Mutations in a minibinder directed at a Streptomyces tautomerase domain protein

The target is a 4-oxalocrotonate tautomerase domain-containing protein from an unclassified Streptomyces, with the sequence: MPHFTMRVDEAVLDGTTEPFLQTALTDAVGSVFGPELRALAAVDLIGLPAHRRSVGGKAAEGPYPVVVLSLREGAYHLPHLPDAPARLVAAIGEAVGKVLGARAREQLVITLEGVPEGRSGIAGKLV

The starting design is a minibinder of 92 residues: SNLTDEEKAKLLREAMVLYENGELDPDAESANIDAARERLADYSSDNEFAFAELDGYVYAVFYDKDGDEYVAILDEDGEILLMVLAEILPNV

Predicted complex (target, then binder):
Amino acid sequence: MPHFTMRVDEAVLDGTTEPFLQTALTDAVGSVFGPELRALAAVDLIGLPAHRRSVGGKAAEGPYPVVVLSLREGAYHLPHLPDAPARLVAAIGEAVGKVLGARAREQLVITLEGVPEGRSGIAGKLV
Amino acid sequence: SNLTDEEKAKLLREAMVLYENGELDPDAESANIDAARERLADYSSDNEFAFAELDGYVYAVFYDKDGDEYVAILDEDGEILLMVLAEILPNV
Repeated sequence: MPHFTMRVDEAVLDGTTEPFLQTALTDAVGSVFGPELRALAAVDLIGLPAHRRSVGGKAAEGPYPVVVLSLREGAYHLPHLPDAPARLVAAIGEAVGKVLGARAREQLVITLEGVPEGRSGIAGKLV
Repeated sequence: SNLTDEEKAKLLREAMVLYENGELDPDAESANIDAARERLADYSSDNEFAFAELDGYVYAVFYDKDGDEYVAILDEDGEILLMVLAEILPNV
């Protein structure tokens, strides 16, 4: 199951921006794996005050979005989609830029995490 | 499709579990499965399917005419609700 965790300056999460971020990140999954698979994407948004975030030992200035996408590792090695990692990074970058603007896109850090086979649970069943 | 994203997610999660655990049965029989088999015949290379039926939905696995494995989800009327490449489903 595609799971996004986005950490960002809490001022970004103003009560009106969240649906646009959730939609744009969900659409990024669909643009790579197909429109039917967007339905599986989950998005968690975490706002942090600037004094609890640092870059180089100093308080972070700006949105500084950090996006982690968790998929099963096989998603990055599909024979039909050999460039899926590059496409995911590009699509997430576009999503962040579209909603939060160029500064957020320039500051964005993306991590693609891979869960090994047999380490995911769905409805209490190991898959 | 007329399904909400929440409904699609539920069906796709159920399909993933059935597929991963080998719970799709080539010998399964029912009226709904017969309808699904007939609907999917034009997509299949060899008309060899495995099915499961749960909560009024039919889940099917088959190989298409290019040799690619698909998972399909059909309603009680034999309408295809979702069809996805099987290799993607357990990996996303």

The site on the target mixes nonpolar and charged surface. It includes the N-terminal Met1 and Pro2 and a helical region where Phe33, Leu37, Ala39 and Leu40 lie beside Glu36 and Arg38. Another segment runs from Leu71 and Arg72 in a strand, through helical Gly74 and Ala75, into a loop bearing Leu78, Pro79, His80 and Leu81. Loop residues near the C-terminus, including Ile122 and Val127, complete the site.

Every structure and binding outcome described here is computed rather than measured. Each step mutates the parent sequence, meaning the best design so far, and is judged against it. The first parent is the starting design, which cannot be placed on the target with confidence.

The first step is E87A, in the binder's third helix. Following this mutation, the complex is predicted to show impaired binding. Alanine removes a carboxylate and most of the side chain, but neither design has a reliable pose, so the decline cannot be traced to a particular contact.

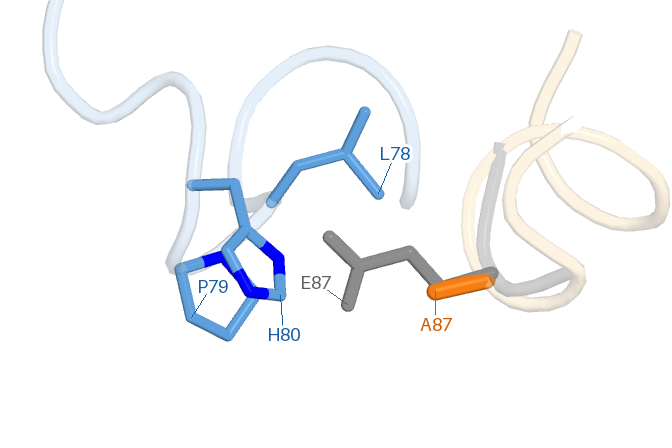
E87A is shown with the old side chain in gray, the new one in orange, and target residues Leu78, Pro79 and His80 in blue. Here and below, any dashes link polar atoms that lie close in one sampled model; some don't hold up in repeat predictions, and the text doesn't count them.

For E87Y, at the same position, the prediction is that binding is down. Tyrosine offers an aromatic ring and a hydroxyl in place of the charge, and the binder's placement remains uncertain. Glu87 stays.

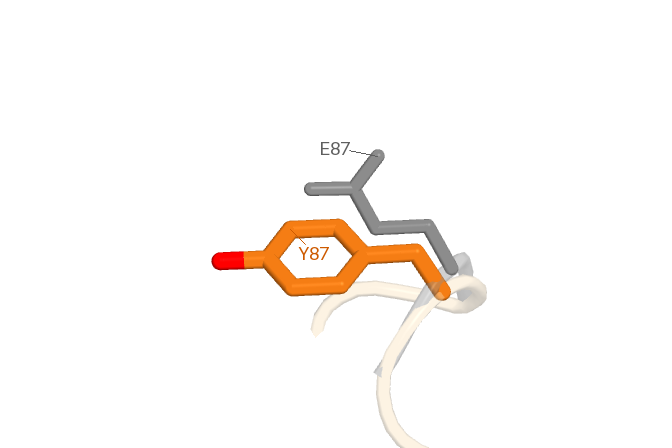
E87Y is shown with the old binder laid onto the new pose and no target residue close enough to draw.

Under L81H, in the binder's fourth strand, the computed affinity moves downward. A polar imidazole replaces an aliphatic side chain well suited to strands. With no dependable pose before or after, contacts offer no explanation.

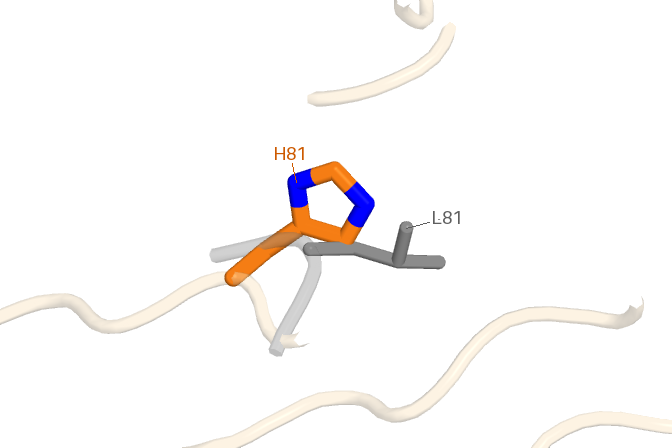
L81H is shown with the old binder superposed on the new pose and no target residue within drawing range.

With A9L, in the binder's first helix, binding is expected to decrease relative to the parent sequence. Leucine adds nonpolar bulk without settling the binder on the target. The position may have little room, although the uncertain structures cannot establish this.

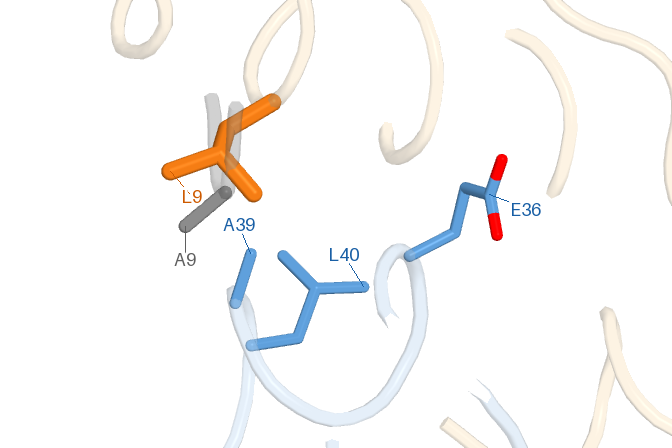
A9L is shown with target residues Glu36, Ala39 and Leu40.

Following V92A, at the binder's C-terminus, the modelled complex shows impaired binding. The terminal side chain shrinks to a methyl group and the pose is still unresolved. Loss of nonpolar surface is a possible cause.

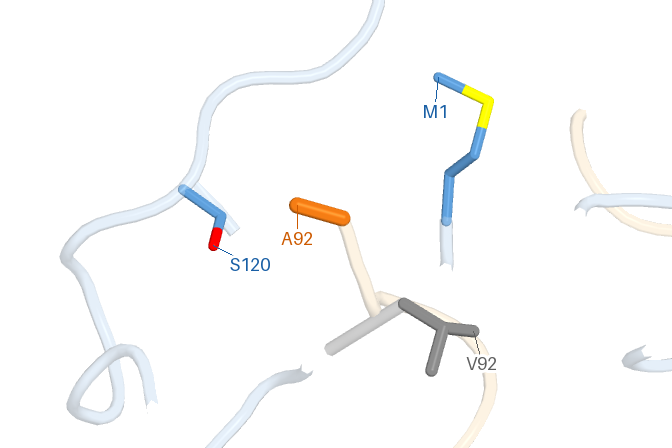
V92A is shown with target Met1 and Ser120, the old binder being laid onto the new pose.

The call for E87W is that predicted binding is down. Even the broad indole ring of tryptophan yields no trustworthy placement. Since small and aromatic replacements both fare worse, side-chain size alone seems not to be what matters at binder position 87.

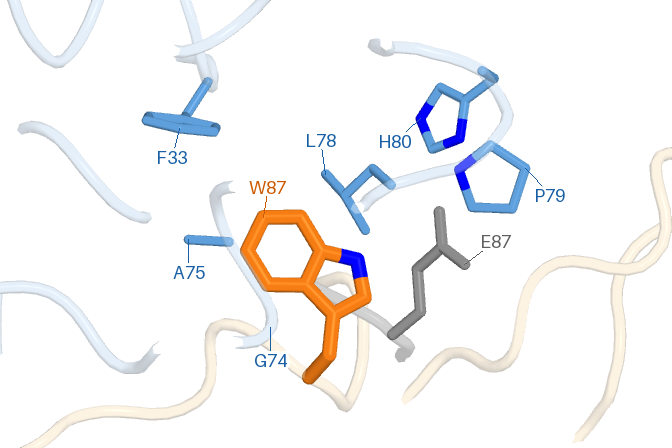
E87W is shown with target residues Phe33, Gly74, Ala75, Leu78, Pro79 and His80.

Under V61A, in the binder's second strand, the predicted affinity hardly moves. Ala61 makes no persistent contact with the target, which is consistent with a position outside the interface. The starting design remains the parent sequence.

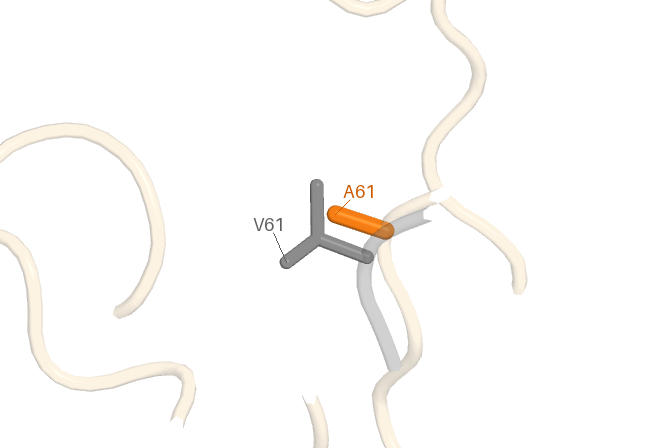
V61A is shown with no target residue near enough to draw.

Once V92I is made at the C-terminus, binding is expected to increase relative to the parent sequence. Whereas the valine design could not be placed, this one has a defined pose. The backbone of Ile92 hydrogen-bonds to the backbone of target Met1, and the residue nestles against target Pro2, Phe33 and Leu37. Isoleucine keeps the branching of valine and adds a carbon. The order of alanine, valine and isoleucine suggests that fuller occupation of this nonpolar pocket helps anchor the binder. V92I is carried forward.

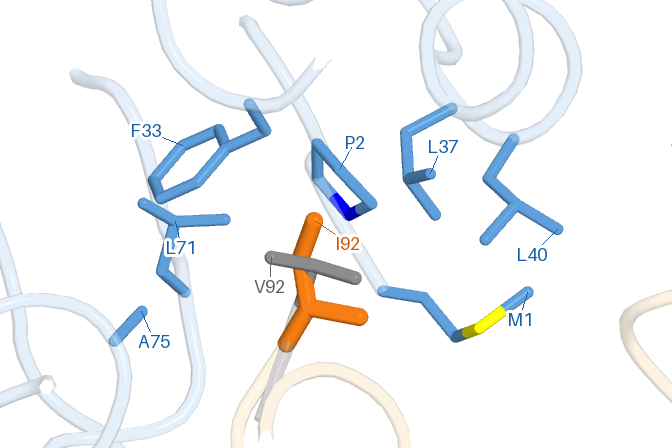
V92I is shown with target residues Met1, Pro2, Phe33, Leu37, Leu40, Leu71 and Ala75.

Following N91A, next door in the third helix, the complex is predicted to bind less well. In the parent sequence, Asn91 rests against target Gly74 and Leu78 and shares a backbone-to-backbone hydrogen bond with Ala75. With alanine, the pose becomes uncertain. Alanine has the same backbone groups, so the asparagine side chain probably contributes through its own packing or by shaping the end of the helix.

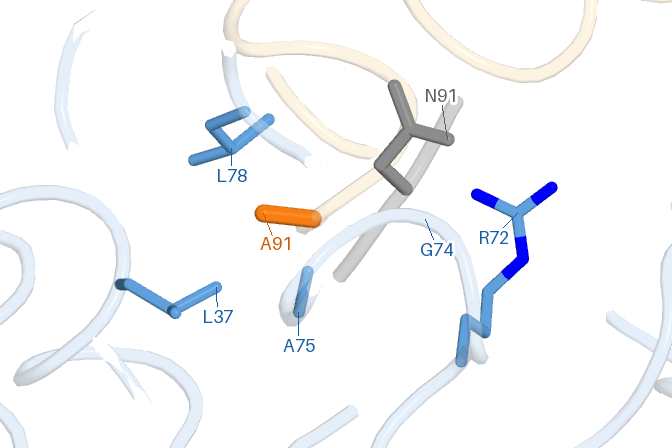
N91A is shown with target residues Leu37, Arg72, Gly74, Ala75 and Leu78.

For R13M, in the first helix, computed binding is essentially flat. Binder Arg13 lies against target Met1 and Ile122, while methionine keeps only the contact with Met1. The arginine appears to serve here as a packing surface, with little need for its charge. The mutation is not retained.

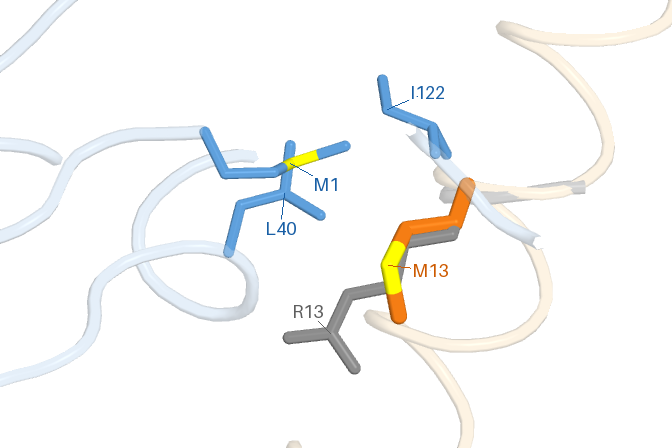
R13M is shown with target residues Met1, Leu40 and Ile122.

Under R13L, the modelled affinity again stays about where it was. Leucine touches target Met1 and Ile122 and also reaches Leu40. It suits this nonpolar patch chemically, yet the wider contact brings no evident gain, and the parent sequence keeps Arg13.

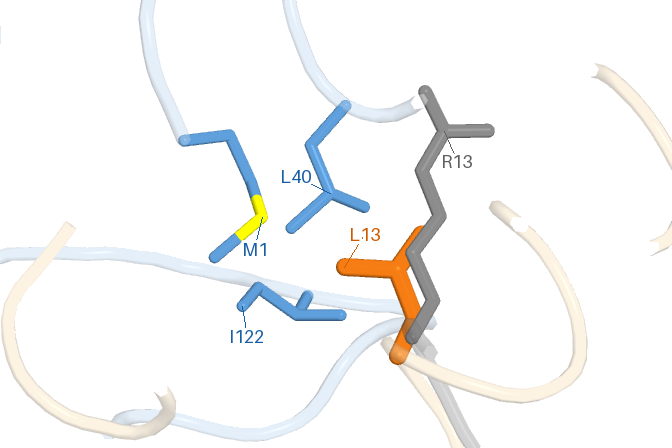
R13L is shown with target residues Met1, Leu40 and Ile122.

With E87S, binding is expected to decrease sharply relative to the parent sequence. The parent's defined pose now reveals a role for Glu87: it lies against target Leu78 and His80 and hydrogen-bonds to both the backbone and the side chain of His80. The serine variant has no reliable placement. Its short, neutral side chain probably cannot reproduce this grip on the loop.

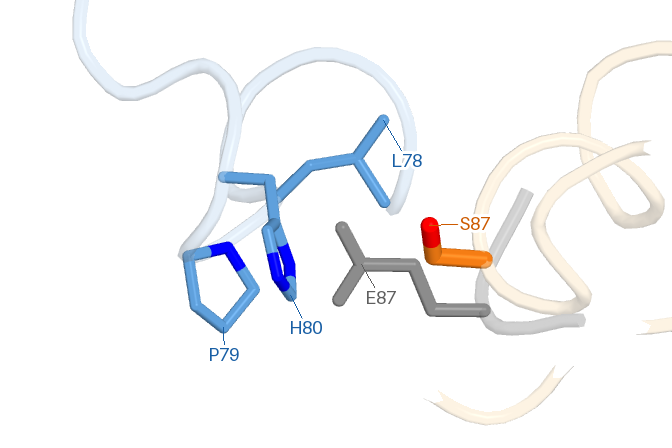
E87S is shown with target Leu78, Pro79 and His80, the variant being laid onto the earlier design's pose.

Following M16E, in the first helix, the predicted complex shows roughly unchanged binding. Binder Met16 contacts target Met1 and Ile122, whereas glutamate forms a salt bridge with target Arg72. The backbone of binder Leu89 also gains a hydrogen bond to Arg72, but binder Glu20 loses its salt bridge to that arginine and Arg13 loses contact with Met1. Gains and losses seem to cancel, with one acid simply taking over from another. Met16 stays.

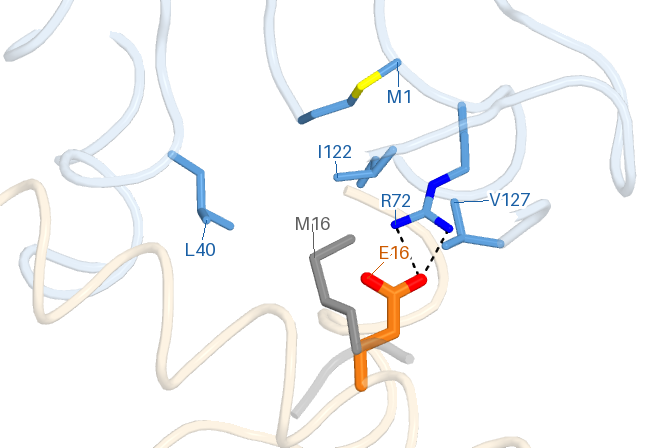
M16E is shown with target residues Met1, Leu40, Arg72, Ile122 and Val127.

The prediction for D5K, near the start of the first helix, is that binding is far down. Binder Asp5 forms a salt bridge with target Arg38, and with lysine the binder can no longer be placed reliably. Charge reversal plausibly turns attraction into repulsion, although this step cannot separate the cost of losing the acid from that of adding the base.

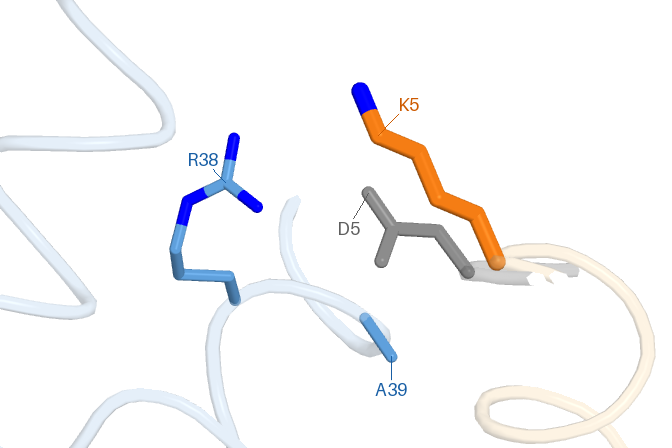
D5K is shown with target residues Arg38 and Ala39.

Under E87H, the computed affinity moves steeply downward. The pose in which Glu87 holds target His80 gives way to an uncertain one. Histidine can form hydrogen bonds, but its largely neutral ring presumably matches neither the charge nor the geometry of a carboxylate on a flexible chain.

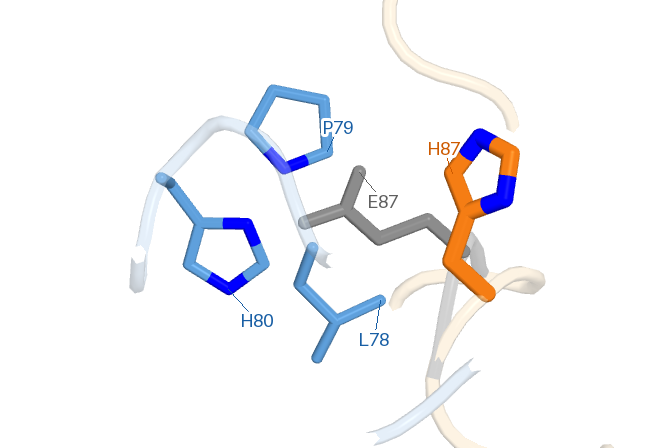
E87H is shown with target residues Leu78, Pro79 and His80.

With E87Q, binding is expected to decrease relative to the parent sequence, though less severely than with serine or histidine. Glutamine preserves the length of glutamate but replaces a hydrogen-bond acceptor with a donor and removes the charge. The defined pose is again lost. Reach may therefore count for something, but the target's His80 loop appears to prefer the carboxylate itself.

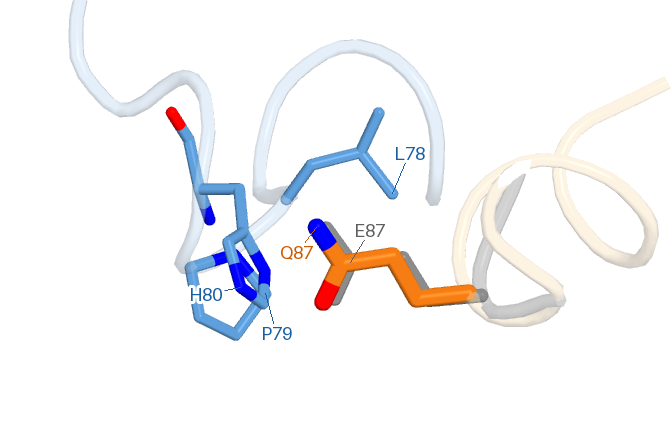
E87Q is shown with target Leu78, Pro79 and His80, the variant being superposed on the earlier design's pose.

Following D25S, in a binder loop, the modelled complex shows improved binding. Neither aspartate nor serine makes lasting contact with the target, so any effect seems indirect. Elsewhere, binder Met16 gains contact with target Arg72 and binder Glu87 with target Pro79, while binder Leu85 parts from target His80. These shifts do not clearly explain the gain. D25S joins V92I in the parent sequence.

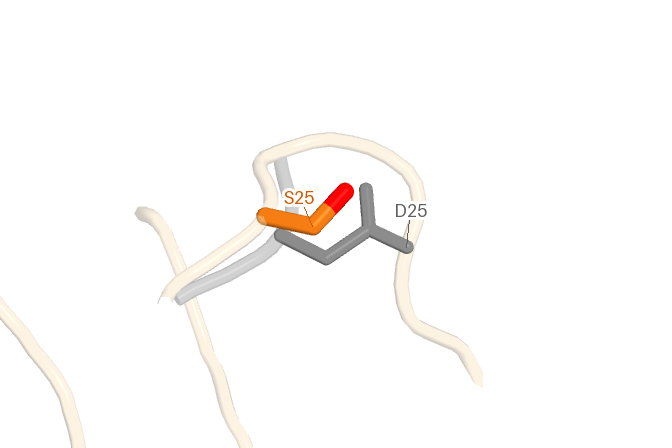
D25S is shown with no target residue close enough to draw.

For P90N, in the third helix, predicted binding is up by a large margin. Proline and asparagine both hydrogen-bond through their backbone to target Arg72, so the contact changes lie elsewhere. Binder Ile88 now meets target Leu81, Leu85 returns to target His80, and Met16 moves from target Arg72 to Leu40. Binder Glu20 loses its salt bridge with Arg72 but also escapes the like charge of target Glu117. Proline restricts the backbone and lacks an amide hydrogen, so replacing it may let the helix seat more closely. No direct contact singles out the asparagine side chain. P90N is carried forward.

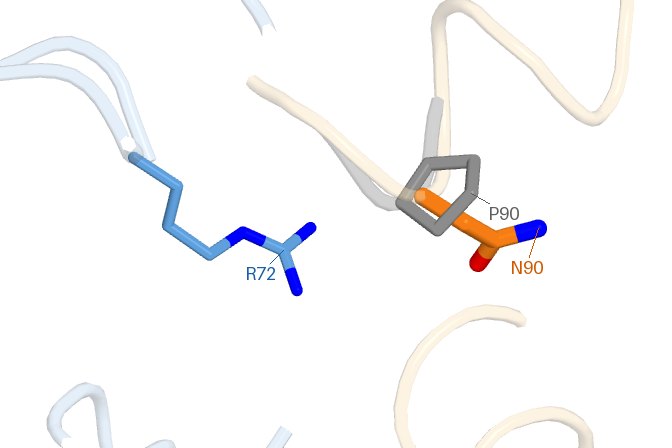
P90N is shown with target residue Arg72.

The best design overall is D25S/P90N/V92I, which has a confidently modelled interface and is predicted to bind far better than the starting design. Its sequence is: SNLTDEEKAKLLREAMVLYENGELSPDAESANIDAARERLADYSSDNEFAFAELDGYVYAVFYDKDGDEYVAILDEDGEILLMVLAEILNNI

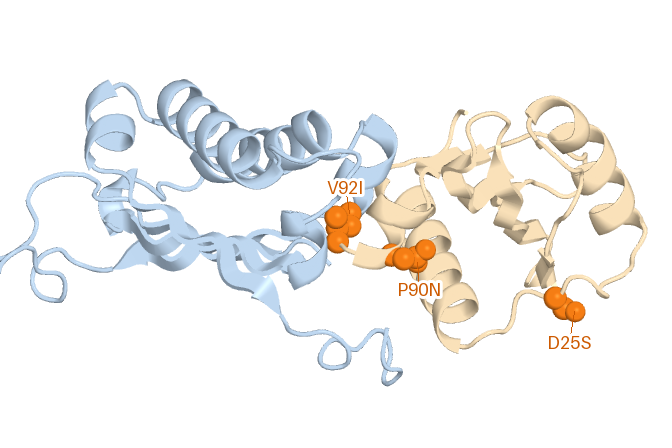
The whole final complex is shown with the target in pale blue, the binder in pale orange, and side chains that differ from the start as orange spheres.

Against this target, the predictions favor a binder anchored by its third helix and C-terminus. Position 92 does best with isoleucine, which fits among target Pro2, Phe33, Leu37 and Ala75 while its backbone bonds to Met1. Nonpolar Val84 and Ile88 on the binder extend the packing around target Leu37. Position 87 calls for glutamate to engage target His80, and position 91 favors asparagine over alanine beside target Gly74 and Leu78. The backbone of binder residues 89 and 90 bonds to target Arg72, with asparagine much preferred to proline at 90.

On the binder's first helix, the predictions favor an acid at position 5, opposite target Arg38. The final model also pairs binder Lys8 with target Glu36 and sets Leu12 against target Leu37 and Leu40, although neither position is tested. Positions 13 and 16 tolerate the replacements tried without profiting from them, and serine is preferred to aspartate at position 25, outside the interface. The changes to avoid most, on these predictions, are a positive charge at position 5 and loss of the carboxylate at 87, followed by trimming of residues 91 or 92 and, on less certain structural grounds, leucine at 9 or histidine at 81.